# Mutating a minibinder against an AAA family ATPase

A lone tryptophan stands out among the helices and loops of the binding site on this target, an AAA family ATPase from Eubacteriales. The binder has 70 residues and three helices. All structures and binding outcomes here are computed, and none has been measured.

Target: MKLVILTGPYAVGKMTVGQALERRTGLRLFHNHESLEPLLHLFPDRPDIWGPLSNQFRWQVFDAFSQTDAAGLIFTYMWAFDVPEDRAYIGRLRALFEGRGAPVYLVELAADRAVRLVRNRSENRLLHKPSKRDLRQSEVLFCQLEGAHRLNSLPGEIDWPHYLQLDNTDLSPEEAAARICETFAL

Starting binder: DDDDFDDFDFSWSKMFKKIEKKVKKLIKSGDPDAPDILVEEVIKLAKELGFPVESIIYFKYFIQYMLDQV

This is the structural model for those sequences.
Amino acid sequence: MKLVILTGPYAVGKMTVGQALERRTGLRLFHNHESLEPLLHLFPDRPDIWGPLSNQFRWQVFDAFSQTDAAGLIFTYMWAFDVPEDRAYIGRLRALFEGRGAPVYLVELAADRAVRLVRNRSENRLLHKPSKRDLRQSEVLFCQLEGAHRLNSLPGEIDWPHYLQLDNTDLSPEEAAARICETFAL
Amino acid sequence: DDDDFDDFDFSWSKMFKKIEKKVKKLIKSGDPDAPDILVEEVIKLAKELGFPVESIIYFKYFIQYMLDQV
């Protein structure tokens, strides 16, 4: 049993790198949208319903998966290092898996802003066909998150035993996955 | 453990009520900047209410849904 956490700023390619890592390993990708998509279909106007339900489902998956003989799980999460709630979330997830004897690996992706803006147009299609307004709103979200939060760690801030910061500006998802596998012997 | 979900449940109802009120007001006013204002409000409320930043992405879909009903 292993847990790989892929973190990094909005639109850095967490899901596409996670998919490439899943193809290259026996690890299973579980991204945040998988818990949310069916609930958005049933309760599109009720975030007070789909918010708690998606969170309950996600933690039940973590709990159940960590008790199996599976090779491991890949989970994607945007970690804002200026936000204590993100640190608490990731700390709880790590404690759950390590408490069951599973090593936890942290991969922090980084990329140039211009490259991430291009990737944002591609990733914005995951749950819906994007309208022109949807693409504009996603770009507004991108810019406001970058201005409001610190989405990459500072040197020395992360002291985990299994940690890699990887600049993927010039890497394909497959090349990034290969570097992750080489680093952690996956 | 059992208590972790209760913290998130409490915050979701408050955030939903505040965003819904703002969406309805902006739709009624016809403000062309409503999408930009709503994203900014979600980021502000997430910080005030102690949400993980990842959850802001989820409220984007609610805003998109509500604006599409106009």
């Amino acid at each position: 049993m292993k847990l790989v956490i892929l973190t990094g700023p909005y639109a850095v390619g967490k899901m596409t790198v996670g998919q490439a890592l899943e193809r290259r390993t026996g690890l299973r990708l579980f991204h945040n949208h998988e818990s949310l998509e069916p609930l958005l279909h049933l309760f599109p106007d009720r975030p007070d319903i789909w918010g708690p339900l998606s969170n309950q489902f996600r933690w039940q998956v973590f709990d159940a998966f960590s008790q199996t003989d599976a090779a491991g799980l890949i989970f994607t999460y945007m970690w804002a290092f200026d936000v204590p709630e993100d640190r608490a979330y990731i700390g709880r997830l790590r404690a759950l898996f390590e408490g069951r004897g599973a090593p936890v690996y942290l991969v922090e992706l980084a990329a140039d802003r211009a490259v991430r803006l291009v990737r944002n147009r591609s990733e914005n299609r995951l749950l819906h066909k994007p309208s022109k307004r949807d693409l504009r709103q996603s770009e507004v979200l991108f810019c406001q998150l970058e201005g409001a939060h610190r989405l990459n760690s500072l040197p020395g801030e992360i002291d985990w035993p299994h940690y890699l910061q990887l600049d993927n500006t010039d890497l394909s998802p497959e090349e990034a996955a290969a570097r992750i596998c080489e680093t952690f012997a996956l | 453990d059992d208590d972790d979900f209760d913290d998130f449940d409490f915050s979701w109802s408050k955030m939903f009520k505040k965003i819904e009120k703002k969406v309805k007001k902006l739709i009624k006013s016809g403000d062309p900047d409503a999408p930009d204002i709503l994203v900014e409000e979600v980021i502000k409320l997430a910080k005030e209410l102690g949400f993980p930043v990842e959850s802001i992405i989820y409220f984007k879909y609610f805003i998109q849904y509500m604006l599409d009903q106009v």

Each trial mutates the best design so far and is compared with it.

## Trial 1: P to H at position 52

Q: The binder's loop residue P52 rests against target E85. How does histidine affect predicted binding?

A: Negatively, most likely. No reliable bound arrangement emerges, perhaps because the loop needs proline's rigidity or compactness.

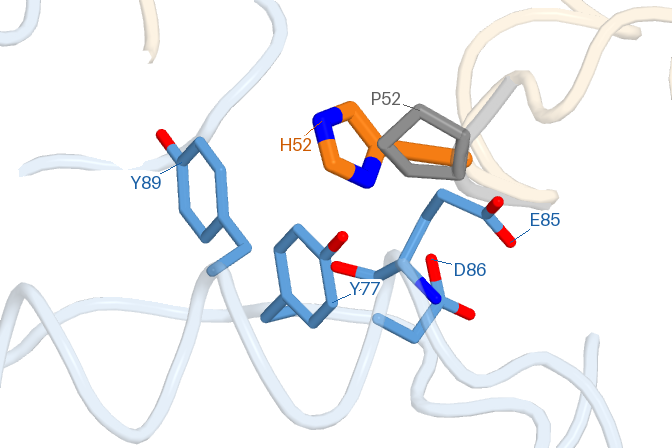
P to H at position 52 near target E85 and D86, with the old side chain gray, the new one orange and target residues blue. Each close-up shows one of several predicted models, with close polar atoms joined by dashes; the text follows the consensus of the predictions, so the two can differ.

## Trial 2: E to S at position 54

Q: In helix 3, binder E54 touches target Y77 and hydrogen-bonds to N32 and the M78 backbone. Verdict on serine?

A: Detrimental, by prediction. The binder's placement becomes uncertain. Serine is probably too short to reach those partners.

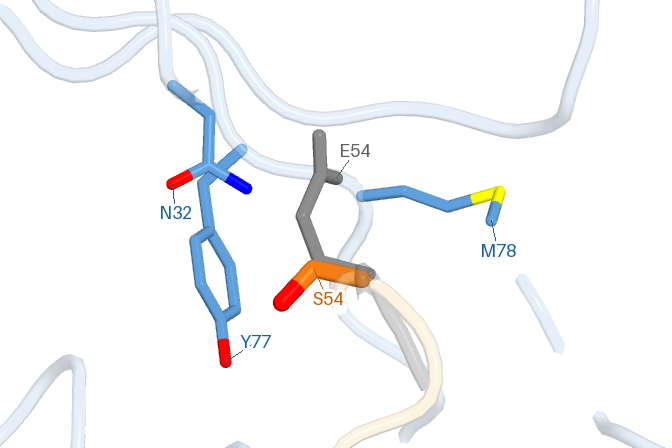
E to S at position 54, with target N32, Y77 and M78.

## Trial 3: P to Y at position 35

Q: Binder P35, in helix 2, contacts target R133. Does tyrosine reduce predicted affinity?

A: No, it raises it, and the mutation is kept. Y35 lies against target Q137 and V140 and hydrogen-bonds to the Q137 backbone. Its broad ring and polar tip plausibly outweigh binder V39 losing those same partners and binder Y61 losing target L127.

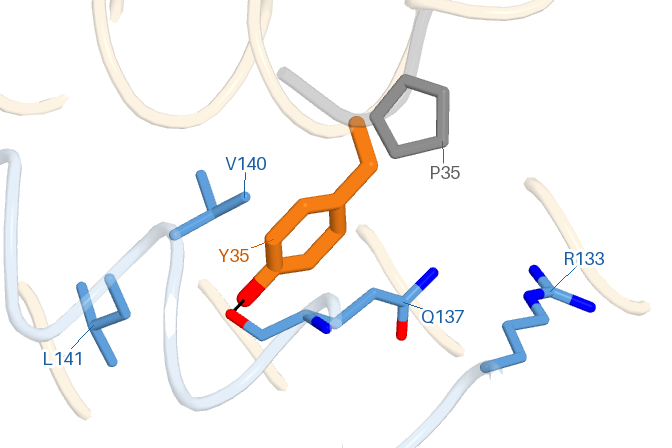
P to Y at position 35, with target R133, Q137 and V140.

## Trial 4: Y to M at position 65

Q: Binder Y65, in helix 3, lies against target P44 and D45. Is the methionine version a better binder?

A: No, it is predicted to be poorer. M65 retains both partners, so contacts alone do not explain the drop.

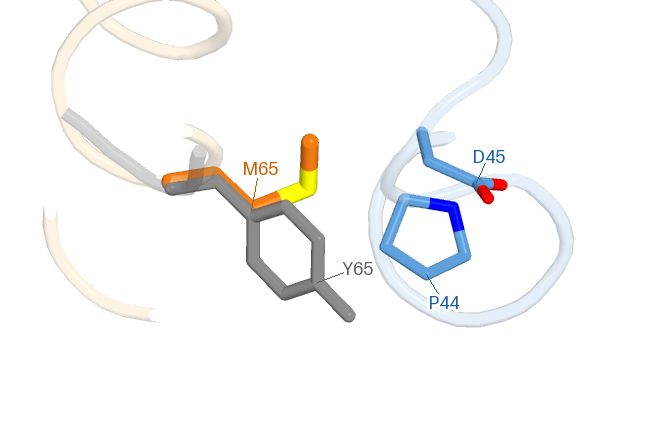
Y to M at position 65, with target P44 and D45.

## Trial 5: I to V at position 57

Q: In helix 3, binder I57 meets target Y10 and M78. What is the expected impact of valine?

A: Strongly negative. V57 reaches only Y10, and binder E54 stops packing against target N32. The shorter side chain may leave a gap, though that seems little to explain so large a drop.

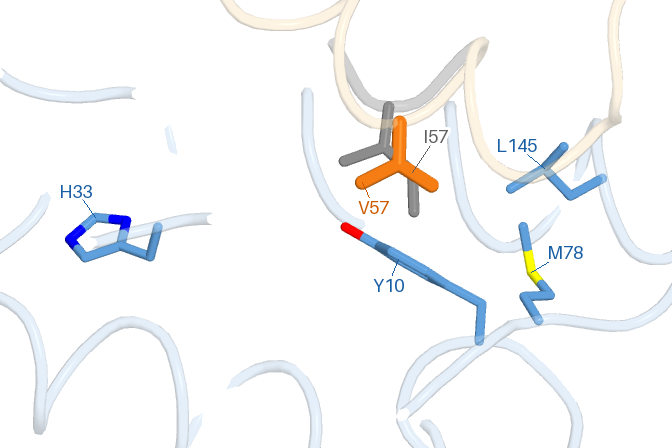
I to V at position 57, with target Y10 and M78.

## Trial 6: Y to L at position 65

Q: Binder Y65 still covers target P44 and D45. Verdict on leucine?

A: Computed to be detrimental. L65 touches only P44. Since methionine also falls short, this loop of the target may prefer a flat aromatic ring.

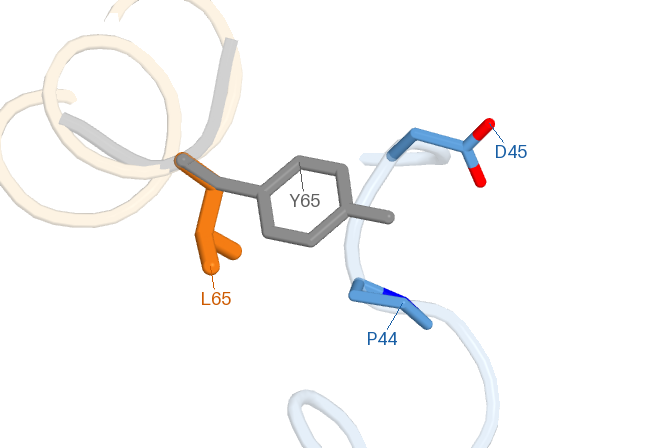
Y to L at position 65, with target P44 and D45.

## Trial 7: Q to Y at position 64

Q: Binder Q64, in helix 3, hydrogen-bonds to target Q137. Does tyrosine reduce predicted affinity?

A: Yes, sharply. The complex cannot be modelled with confidence. A rigid ring may not fit where the slender amide does.

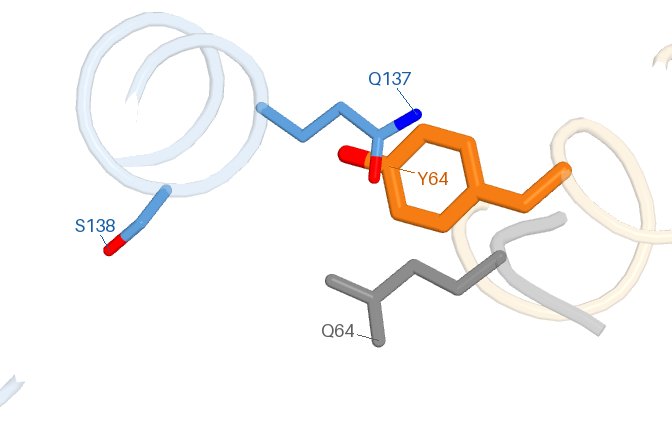
Q to Y at position 64, with target Q137 and S138.

## Trial 8: P to Y at position 52

Q: Binder P52 sits beside target E85. Is the tyrosine version a better binder?

A: No, it is expected to be far poorer. As with histidine, no dependable placement is found, suggesting that this loop position tolerates aromatic rings badly.

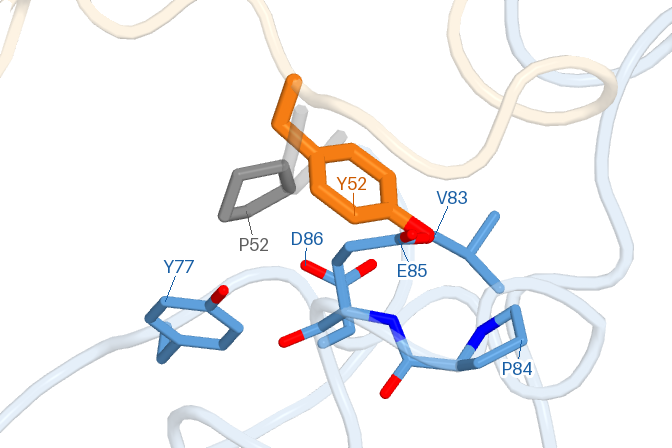
P to Y at position 52, with the variant laid onto the earlier design's pose near target E85 and D86.

## Trial 9: V to R at position 53

Q: In helix 3, binder V53 nestles against target A80, V83 and H149, while its backbone hydrogen-bonds to D86. How does arginine affect predicted binding?

A: Very negatively. The binding geometry becomes uncertain. Arginine is probably too long for this partly nonpolar pocket, despite the nearby aspartate.

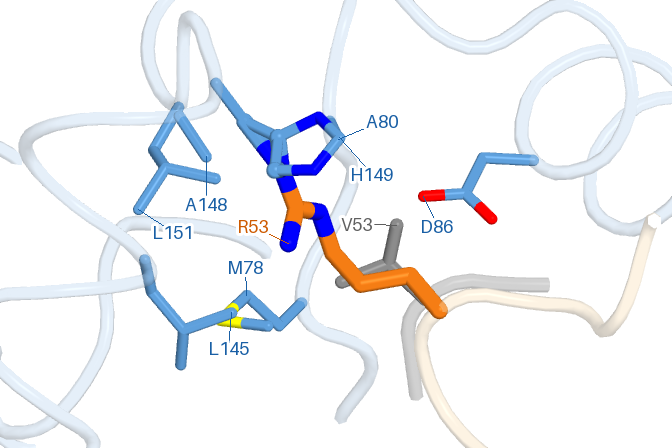
V to R at position 53, with target M78, A80, D86 and H149.

## Trial 10: K to D at position 60

Q: Binder K60, in helix 3, hydrogen-bonds to target Y10 and touches L141. Verdict on aspartate?

A: Beneficial, by prediction, so it is carried forward alongside Y35. D60 keeps only L141. Binder V53 trades packing on target V83 for M78 and D86, while binder W12 and E54 lose target W50 and Y77, respectively. These shifts do not clearly explain the gain. Negative charge may suit a site bearing target R133 and R136, although D60 forms no salt bridge.

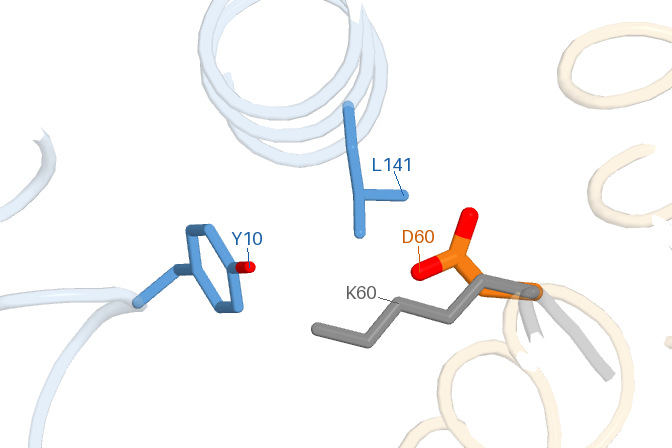
K to D at position 60, with target Y10 and L141.

## Trial 11: G to K at position 50

Q: The binder's loop residue G50 only grazes target E85. Does lysine reduce predicted affinity?

A: No, it leaves it about the same, and glycine stays. K50 leans on E85 without a salt bridge, and binder W12 regains target W50. These additions apparently count for little.

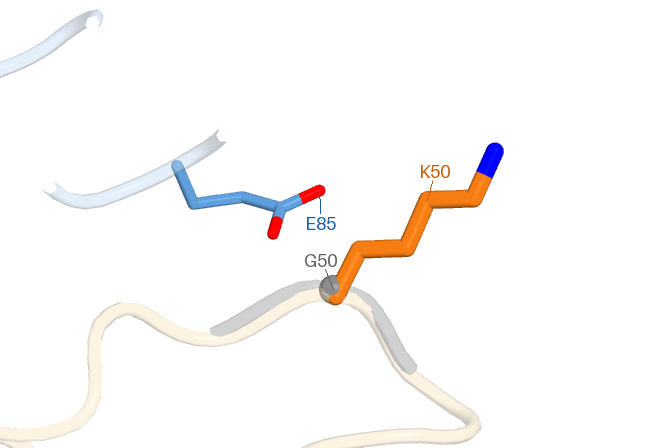
G to K at position 50, with target E85.

## Trial 12: V to S at position 53

Q: Binder V53 now contacts target M78, A80, D86 and H149. Is the serine version a better binder?

A: No, they are predicted to be on par, so valine stays. S53 keeps the backbone bond to target D86 and adds hydrogen bonds to D86 and the M78 backbone. These may offset the packing it gives up.

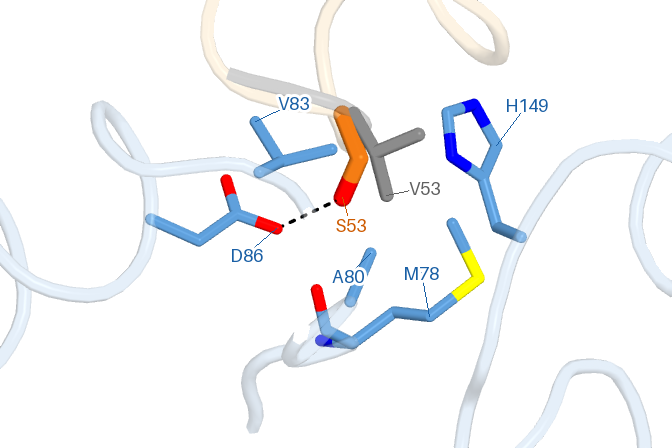
V to S at position 53, with target M78, A80, D86 and H149.

## Trial 13: I to V at position 56

Q: Binder I56, in helix 3, presses against target L145. What is the expected impact of valine?

A: Negligible, and it is not adopted. Binder F8 loses target N55, but V56 still reaches L145, so the extra carbon seems dispensable.

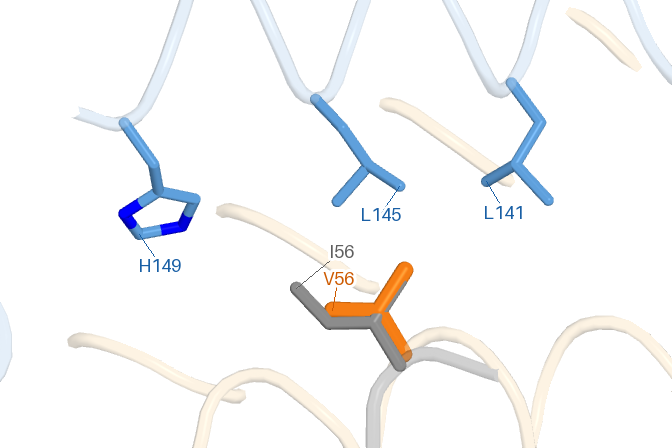
I to V at position 56, with target L141, L145 and H149.

## Trial 14: F to Y at position 5

Q: In helix 1, binder F5 touches target P52 and Q56. Verdict on tyrosine?

A: Neutral, as modelled, and phenylalanine stays. Y5 makes no lasting contact, and binder F8 loses target N55, suggesting that this end of the helix contributes little.

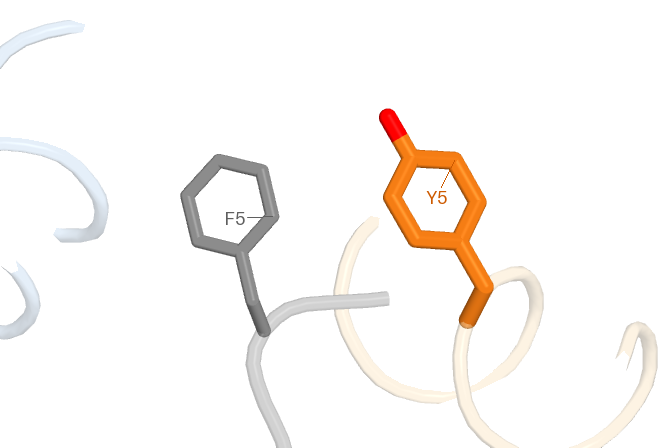
F to Y at position 5, with the old binder laid onto the new pose and no target residue close enough to draw.

## Trial 15: I to V at position 57, with D60 present

Q: Binder I57 still meets target Y10 and M78. Does valine reduce predicted affinity in this setting?

A: No, it is roughly unchanged, and isoleucine stays. V57 again loses M78, while binder W12, V53 and Y58 gain packing on target W50, V83 and N32, respectively, and V53 gives up packing on M78 and D86. Only position 60 differs from trial 5, so D60 may make the interface more forgiving.

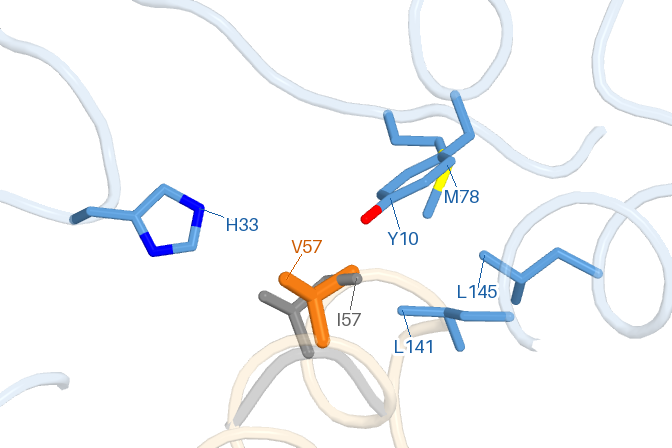
I to V at position 57, with target Y10, M78 and L145.

## Trial 16: F to Y at position 16

Q: Binder F16, in helix 1, covers target R46, P47 and D48. Is the tyrosine version a better binder?

A: No, they are computed to be about equal, so F16 remains. Y16 keeps the same partners, and its hydroxyl finds no hydrogen bond on the target.

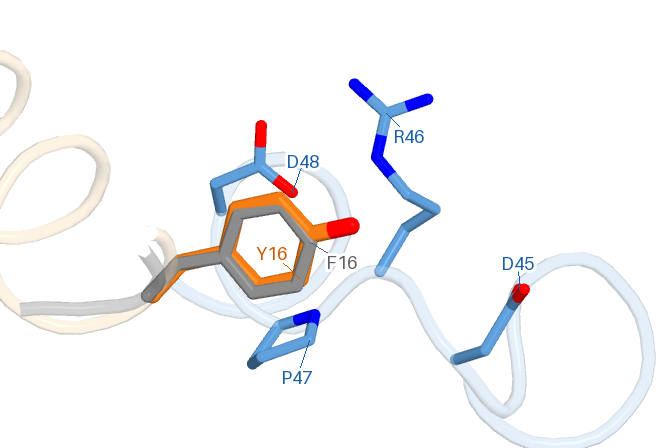
F to Y at position 16, with target R46, P47 and D48.

## Trial 17: W to R at position 12

Q: Binder W12, in helix 1, spans target P47, D48, G51 and P52. How does arginine affect predicted binding?

A: Negligibly, and tryptophan stays. R12 holds no consistent contact, and binder D9 and F16 lose target P52 and R46, respectively. Possibly compensating, binder D4 packs against target R92, while binder D7 touches target Y89 and forms a salt bridge with R92.

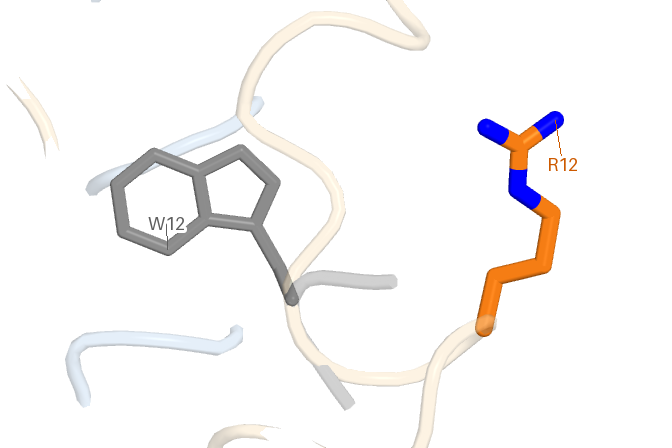
W to R at position 12, with the old binder laid onto the new pose and no target residue close enough to draw.

## Trial 18: V to W at position 53

Q: Binder V53 occupies the pocket of target M78, A80, D86 and H149. Verdict on tryptophan?

A: Strongly detrimental, by prediction. W53 keeps the backbone bond to D86 and touches M78, A80, L145 and H149, so missing contacts hardly explain it. With arginine also costly and serine tolerated, crowding is the likely cause.

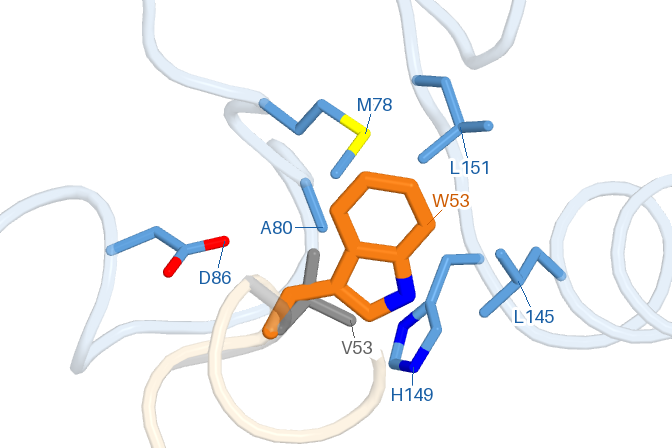
V to W at position 53, with target M78, A80, L145 and H149.

## The best design

The best design carries P to Y at position 35 and K to D at position 60. It has a confidently modelled interface and is predicted to bind far better than the start.

Final binder: DDDDFDDFDFSWSKMFKKIEKKVKKLIKSGDPDAYDILVEEVIKLAKELGFPVESIIYFDYFIQYMLDQV

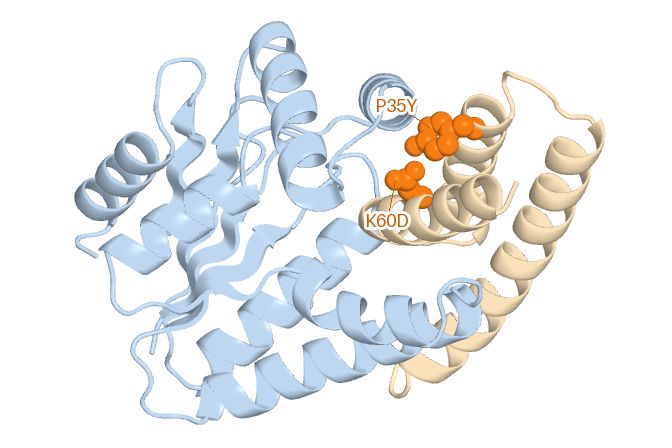
The final complex, with the target pale blue, the binder pale orange and the side chains changed from the start as orange spheres.

## What this target wants

The predictions favor an interface carried by binder helix 3 and the loop before it. They prefer proline at 52, a small side chain at 53, and glutamate at 54 to reach target N32 and M78. Aspartate beats lysine at 60, and tyrosine suits both 65, against target P44 and D45, and 35 in helix 2, against target Q137 and V140. Isoleucine is the safer choice at 57, while valine also serves at 56. Binder Y58, F59, Y61 and F62 add aromatic contacts but remain untested.

Helix 1 and position 50 tolerate the mutations tried, without predicted gain. The predictions argue against aromatic rings at 52, bulk at 53, serine at 54, tyrosine at 64, and methionine or leucine at 65.